Biochemist: The target is dehydrogenase/reductase SDR family member 9, from jawed vertebrates: MLFWVLALLILCGFLWNYKRQLKIADITDKYIFITGCDTGFGNLAARTFDKKGFRVIAACLTESGSTALKADTSEKLHTVLLDVTDPENVKRTAQWVKNQVGEKGLWGLINNAGVLGVLAPTDWLTVEDYREPIEVNLFGLINVTLNMLPLVKKAQGRVINVSSIGGRLAFGGGGYSPSKYAVEGFNDSLR

The starting design is a 92-residue minibinder: RRFFMYYYSYNDDDDDDDDDEFKKIVMKADLRSKIEDNDDVDDDEIEAFFEFFDDDELQDVVDLLEKEVPDDNKIARKVLRLLKRRLARRRS

Predicted structure:
């Protein structure tokens, strides 16, 4: 009789504790890859997920960005130098990430790297003034996504593509606005 | 629709809980980054942010901003004003 009451209380406590831990289980086994972590949102996202116990891989464009981020974060956070416009750099980075995550896969992919490029009245521009945002915001994003997608699927993970980069209500000519519309088209194909 | 981030999950079985928590972490980090960088934030972005979180979570954001953000940060004051107005309406 007393034994039954103790057994019930232990079971209830276990079920209660189990339910409360169903938010994001096993955080320390979950890898998140983030591009554009030198400054801004990418930097803060990397720090925030690291503080919560996730295994963050933060891609930085510069050594100084990488060093600064690593100095302020836990020993679990890794940085990697990545120019998303360099297909070979992306390929090598994806292979390195694959080795890091192993059978766990990539639980989260955050494509944050991006640029505004040239902003000026359209009749002041040539087609060359449009290339940089297209190369970074569109092709760079696609290349990173395609290389990482097998790892994301392995983890049944998620992808966030940043569609707005602070002050994105740019109304001048240039490649930024076209690149963002094109990314929305790419995003639709991921569904 | 004015959501500033596109999100897709390959986890169909548990997408409600894990995906919601992941999105909330990302959205809080984004808001904080915009406040710290003193970036202008569109009213539509603020409204989208408020519709994603419940009232208790929004109150936590209010408390955080009041404690940690300097009085001269205009973006934080704008966000605080809109948050408090929305919470006041929901209580009645």

Where does it sit?

Structural biologist: The binder's first strand pairs with the target's strand around Val159 to Ser163. Its first helix covers a largely hydrophobic target surface that includes Phe41, Phe49, Trp107 and Ile160. All structures and outcomes here are computed predictions, with no experimental test behind them.

Biochemist: Does S33Y make a better binder than the starting design?

Structural biologist: No, it is predicted to be poorer. Ser33, in the binder's first helix, touches target Phe41 and hydrogen-bonds to its backbone. With tyrosine there is no reliable pose to examine, so the cause is unclear and the start remains the current lead.

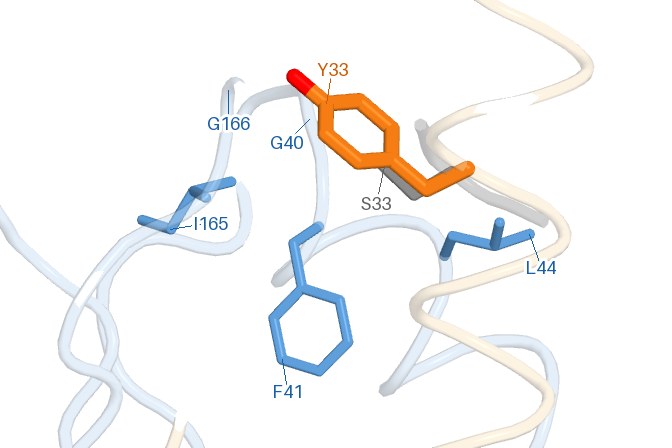
S33Y near target Gly40, Phe41 and Leu44, with the old side chain gray, the new one orange and target residues blue. These views use one predicted model apiece and draw its polar contacts as dashes; the text follows the consensus of the predictions, so the two can differ.

Biochemist: Is Y7F an improvement or a regression?

Structural biologist: A predicted improvement, and it becomes the current lead. This strand position gives up a hydrogen bond to target Arg158 but still rests against Arg158 and Ile160, suggesting that the ring matters more than the hydroxyl. Binder Phe3 also picks up target Ile160, and binder Ile25 reaches target Phe54.

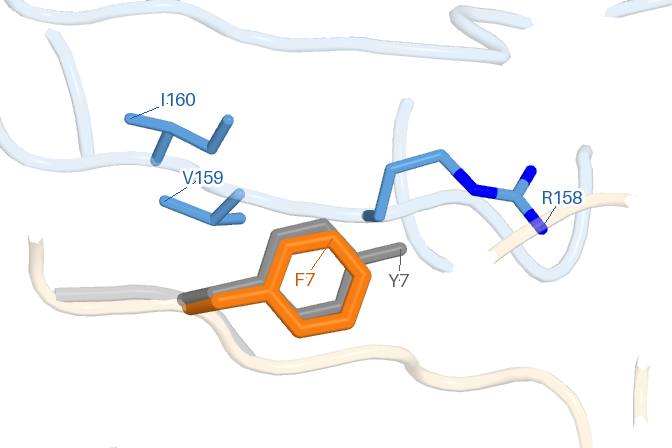
Y7F beside target Arg158, Val159 and Ile160.

Biochemist: Gain, loss or no change from F22P?

Structural biologist: A large predicted loss. Binder Phe22 nestles among target Ile32, Phe49, Trp107, Ile110, Arg158 and Ile160, and the variant cannot be placed with confidence. Proline removes the aromatic ring and a backbone hydrogen-bond donor, so it probably harms both the packing and the helix.

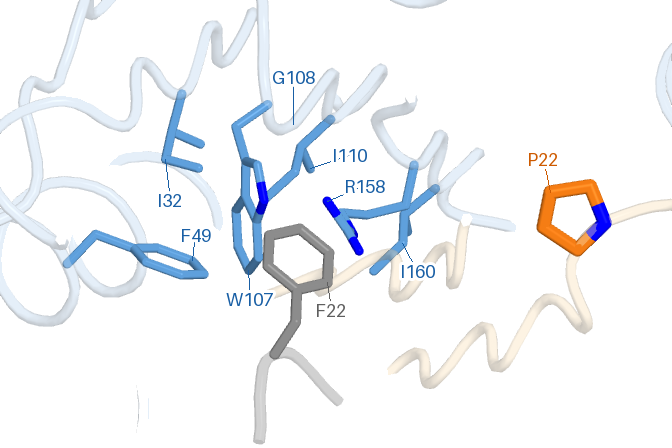
F22P overlaid on the earlier pose, near target Phe49, Trp107 and Ile160.

Biochemist: Does K34Q bind better than the current lead?

Structural biologist: No, it is predicted to be far poorer, with no dependable pose. Lys34, in the binder's first helix, makes no consistent contact with the target, so the contacts don't explain this.

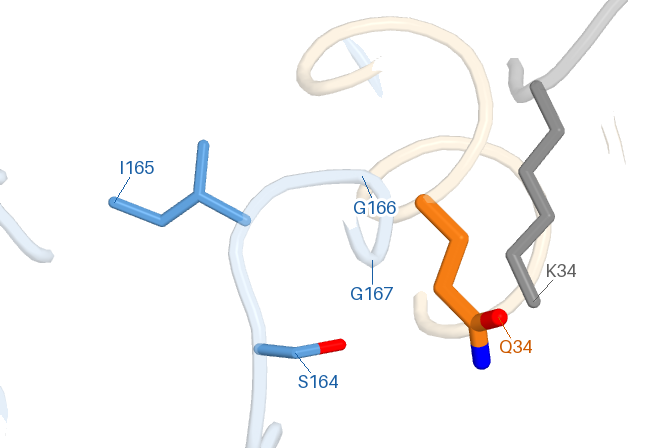
K34Q overlaid on the earlier pose, near target Ser164, Ile165 and Gly166.

Biochemist: Is M5R a step forward or back?

Structural biologist: A step back, in the model. Met5 on the binder's strand lies against target Phe41, Ile160 and Val162. Arginine instead touches Ser163, forms a salt bridge with Glu184 and pairs its backbone with Asn161, and the pose shifts. The new polar contacts apparently cannot replace the hydrophobic ones.

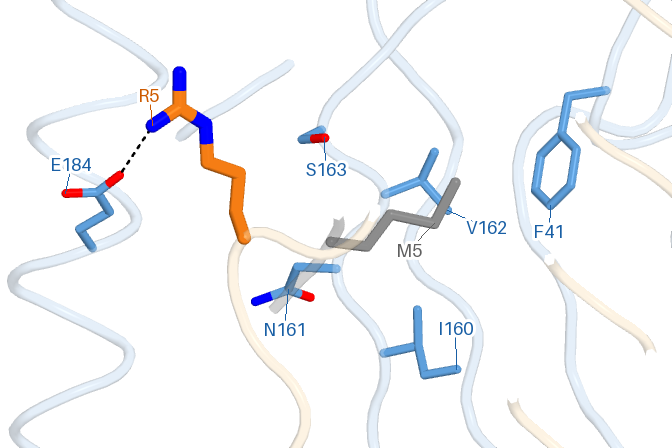
M5R with target Phe41, Ile160, Val162 and Glu184.

Biochemist: Gain or loss from F4S+K28T+S33Y?

Structural biologist: A predicted gain, and all three carry forward. Phe4 only grazed target Ser163, whereas Ser4 makes a backbone hydrogen bond with it. On the helix, Thr28 meets target Thr48 where lysine had no steady partner, and Tyr33 trades serine's hydrogen bond for packing across target Gly40, Phe41 and Leu44. Binder Glu68 also gains a salt bridge to target Lys51. S33Y alone fared worse in the starting design, so context seems to matter, and no single mutation can take the credit.

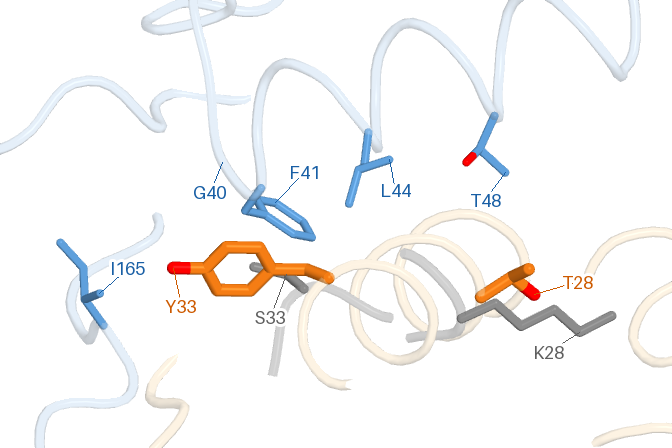
S33Y and K28T with target Gly40, Phe41, Leu44 and Thr48.

Biochemist: Is the Y6E variant a better binder?

Structural biologist: Yes, it is predicted to be, and it becomes the current lead. Glu6 keeps the strand's backbone pairing with target Asn161 and its contact with Asn187, but loses tyrosine's hydrogen bonds to Asn187 and Arg191 and sits near the like-charged Glu184. That hardly explains a gain. The benefit may lie elsewhere, as binder Asp18 now hydrogen-bonds to target Trp107 and binder Glu21 forms a salt bridge with target Lys30.

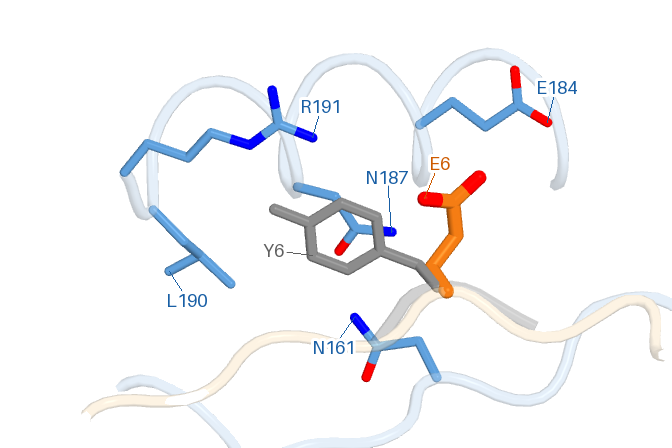
Y6E among target Asn161, Glu184, Asn187 and Arg191.

Biochemist: Improvement or regression with F3L+Y8W?

Structural biologist: A predicted improvement, so both strand mutations join the current lead. Leu3 settles against target Phe41 and Val162, where phenylalanine had no lasting contact. Tyr8 touched target Leu190 and Arg191; the broader Trp8 covers Val159, Asn161, Asn187 and Leu190, keeping the backbone bond to Val159. Binder Glu6 now forms a salt bridge with target Arg191, and binder Arg2 pairs its backbone with target Ile165. Fuller packing plausibly helps, though the two mutations can't be separated.

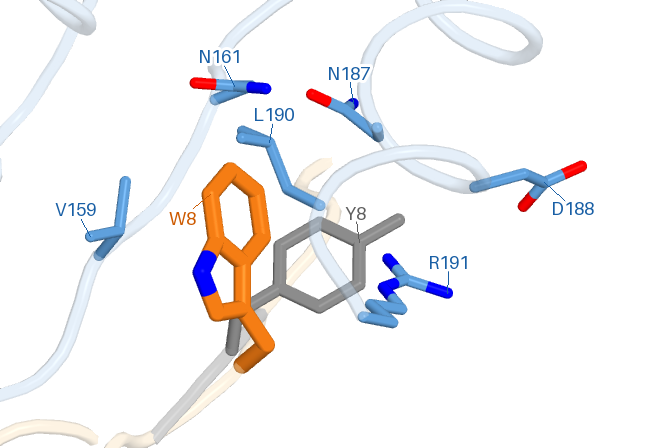
Y8W with target Val159, Asn161, Asn187 and Leu190.

Biochemist: Gain, loss or no change from I25P?

Structural biologist: A large predicted loss. Binder Ile25 fits among target Thr48, Phe49, Lys52 and Phe54, and with proline no trustworthy pose emerges. As at position 22, it probably disrupts the helix while removing a hydrophobic anchor.

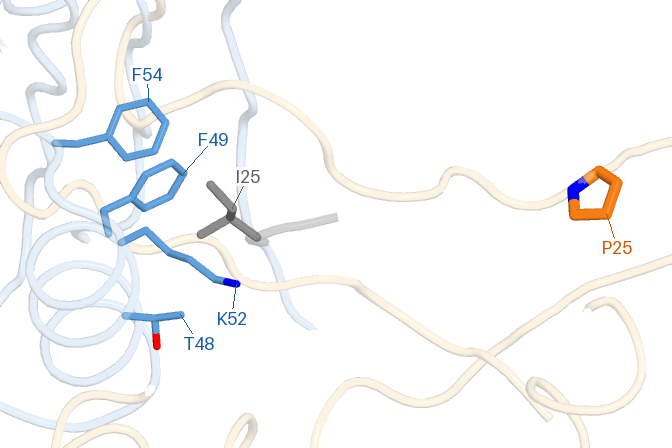
I25P overlaid on the earlier pose, near target Thr48, Phe49, Lys52 and Phe54.

Biochemist: Does N11G make a better binder?

Structural biologist: No, they are predicted to be on par, and the current lead stays. Asn11, in a binder loop, only brushes target Gln156, Gly157 and Arg158, and glycine still skims the first two. Binder Ser9 loses touch with target Arg158, at little apparent cost.

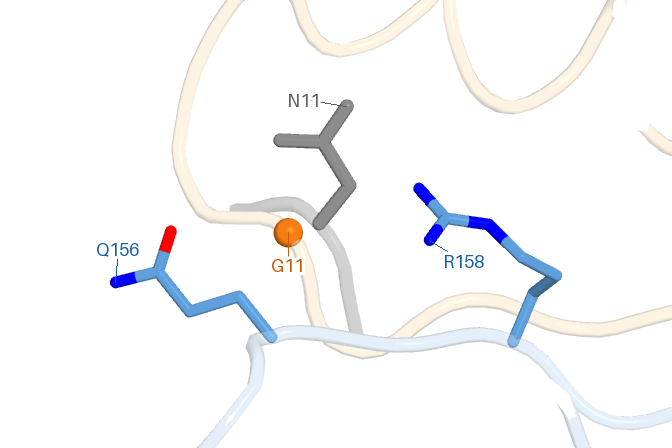
N11G near target Gln156 and Arg158.

Biochemist: Is I25L+Y33H an improvement or a regression?

Structural biologist: A predicted regression. Both helix positions keep their target partners: Thr48, Phe49, Lys52 and Phe54 for Leu25, and Gly40, Phe41 and Leu44 for His33. Binder Arg2 loses its backbone bond to target Ile165, while binder Asp60 gains a salt bridge to target Lys52. Leucine's different branching or histidine's smaller, more polar ring may fit less well, but the contacts don't settle it.

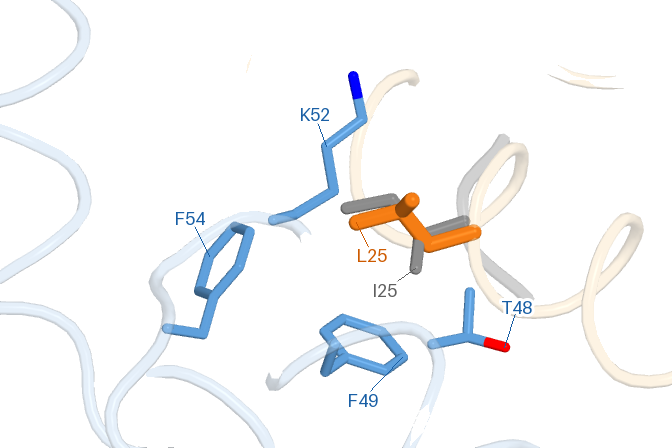
I25L with target Thr48, Phe49, Lys52 and Phe54.

Biochemist: Any gain or loss from D18Q?

Structural biologist: Essentially no predicted change, so the current lead keeps Asp18. Glutamine at this helix position gives up the salt bridge to target Lys30 but still packs against and hydrogen-bonds to target Trp107. The charge here seems dispensable.

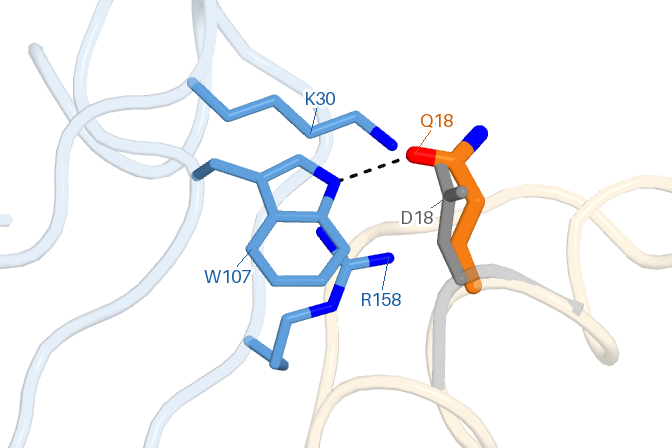
D18Q near target Lys30, Trp107 and Arg158.

Biochemist: Is M5F+W8Y a better binder than the current lead?

Structural biologist: No, it is predicted to be far poorer. Phe5 keeps methionine's contacts with target Phe41 and Ile160 and adds Val162. Tyr8 hydrogen-bonds to target Asn187 and touches Arg191, but loses tryptophan's packing on Val159, Asn161 and Leu190. The pose shifts, and the salt bridges from binder Glu6 to target Arg191 and binder Asp18 to target Lys30 disappear. Either the rigid ring at 5 or the smaller one at 8 could be responsible.

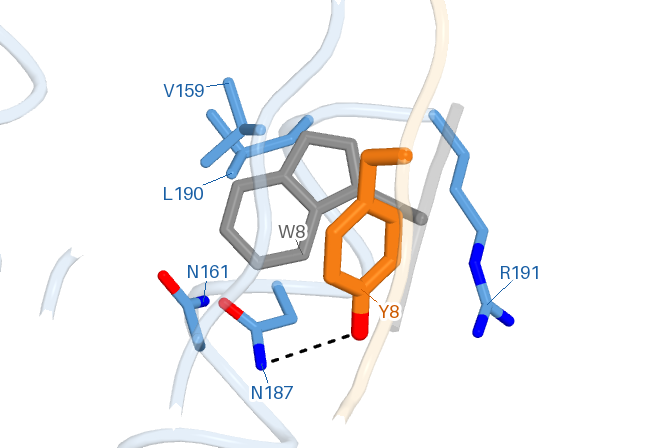
W8Y with target Val159, Asn187, Leu190 and Arg191.

Biochemist: Does S9P+D18Q+D19N move things forward or back?

Structural biologist: Far back, by prediction, leaving no credible pose. In the current lead, binder Ser9 leans on target Arg158 and binder Asp19 forms a salt bridge with it. D18Q alone was tolerated, so suspicion falls on proline distorting the strand, the lost charge at 19, or the combination.

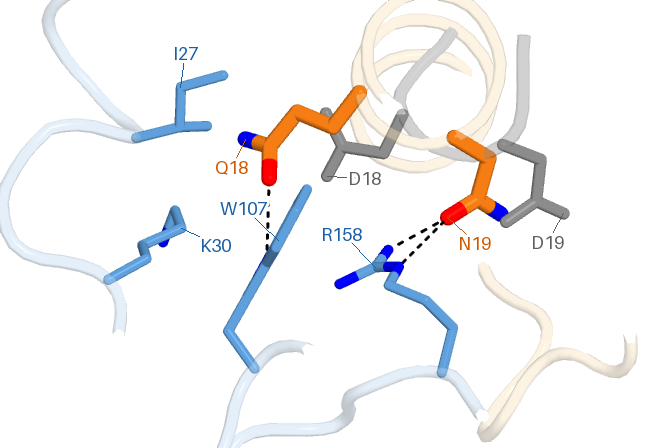
D18Q and D19N near target Lys30, Trp107 and Arg158.

Biochemist: Gain, loss or no change from E21L?

Structural biologist: A large predicted loss. Glu21 on the binder's helix touches target Phe54 and forms a salt bridge with target Lys30. Leucine keeps Phe54 and adds Trp107, but cannot pair with the lysine. Given the D18Q result, position 21 may be the more important partner for that charge.

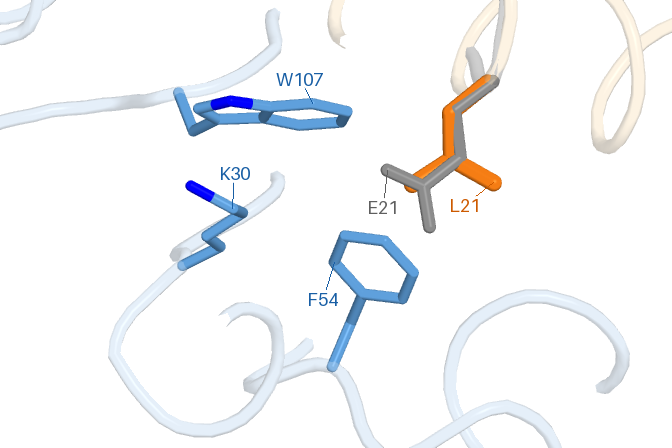
E21L with target Lys30, Phe54 and Trp107.

Biochemist: Does F53M bind better?

Structural biologist: No, it is predicted to be poorer. Neither residue at this binder loop position makes steady contact with the target, so the interface offers no explanation. Phenylalanine might support the binder's own fold.

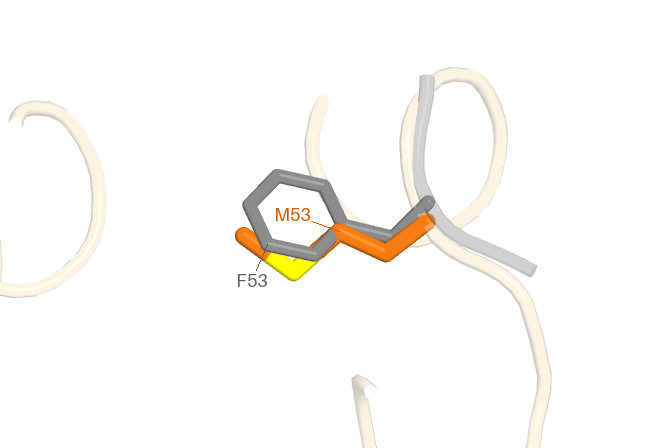
F53M, with no target residue close enough to be drawn.

Biochemist: Improvement or regression with W8Y+Y10L+I25P?

Structural biologist: A large predicted regression, without a reliable pose. Besides altering Trp8 and Ile25, it replaces the binder's loop residue Tyr10, which lies against target Leu149, Val152, Lys153 and Gln156. I25P alone was already very damaging, so this says little about the other two mutations.

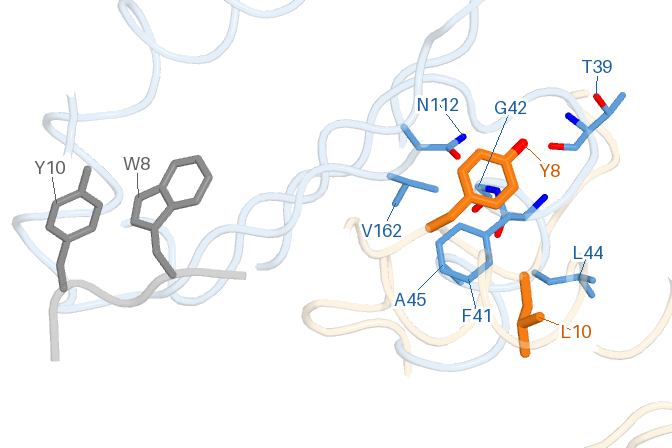
W8Y and Y10L overlaid on the earlier pose, with target Phe41, Leu44 and Val162 among the residues drawn.

Biochemist: Gain, loss or no change from T28L?

Structural biologist: A large predicted loss. Both side chains at this helix position touch target Thr48, so the contacts don't account for it. Leucine may be too bulky, or threonine's hydroxyl may matter.

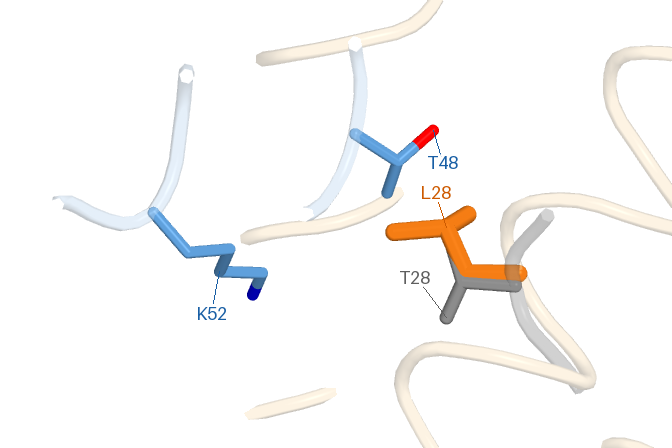
T28L near target Thr48 and Lys52.

Biochemist: Which design comes out best overall?

Structural biologist: The one carrying F3L+F4S+Y6E+Y7F+Y8W+K28T+S33Y. It is predicted to bind far better than the start, with a confidently modelled interface: RRLSMEFWSYNDDDDDDDDDEFKKIVMTADLRYKIEDNDDVDDDEIEAFFEFFDDDELQDVVDLLEKEVPDDNKIARKVLRLLKRRLARRRS

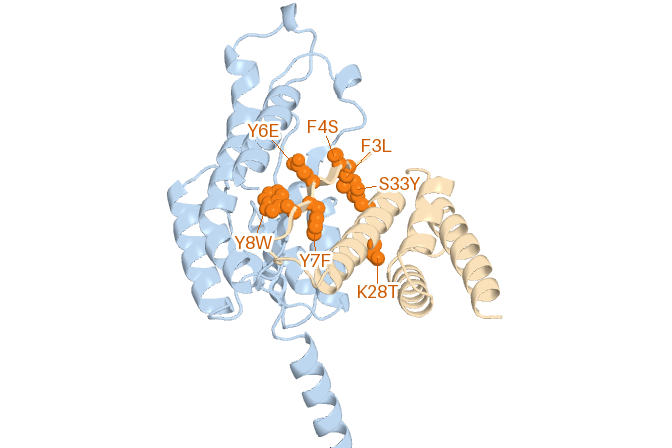
The final complex, with the target pale blue, the binder pale orange and side chains that differ from the start as orange spheres.

Biochemist: So what does this target want from a binder?

Structural biologist: The predictions favor a strand that pairs along the target from Gly157 to Ile165. It carries hydrophobic Leu3 and Met5 toward target Phe41, Phe7 against target Arg158, and broad aromatics at 8 and 10. Alongside it, they favor an unbroken helix with hydrophobic Phe22 and Ile25 on the patch around target Phe49, threonine at 28 and, in this context, tyrosine at 33. Acidic binder residues at 6, 19 and 21 meet target Arg191, Arg158 and Lys30, while positions 11 and 18 appear more forgiving.

They disfavor proline in the contacting helix and probably the strand, arginine at 5, and leucine at 21 or 28. Binder Lys34 and Phe53 also look worth keeping, although neither makes steady contact with the target.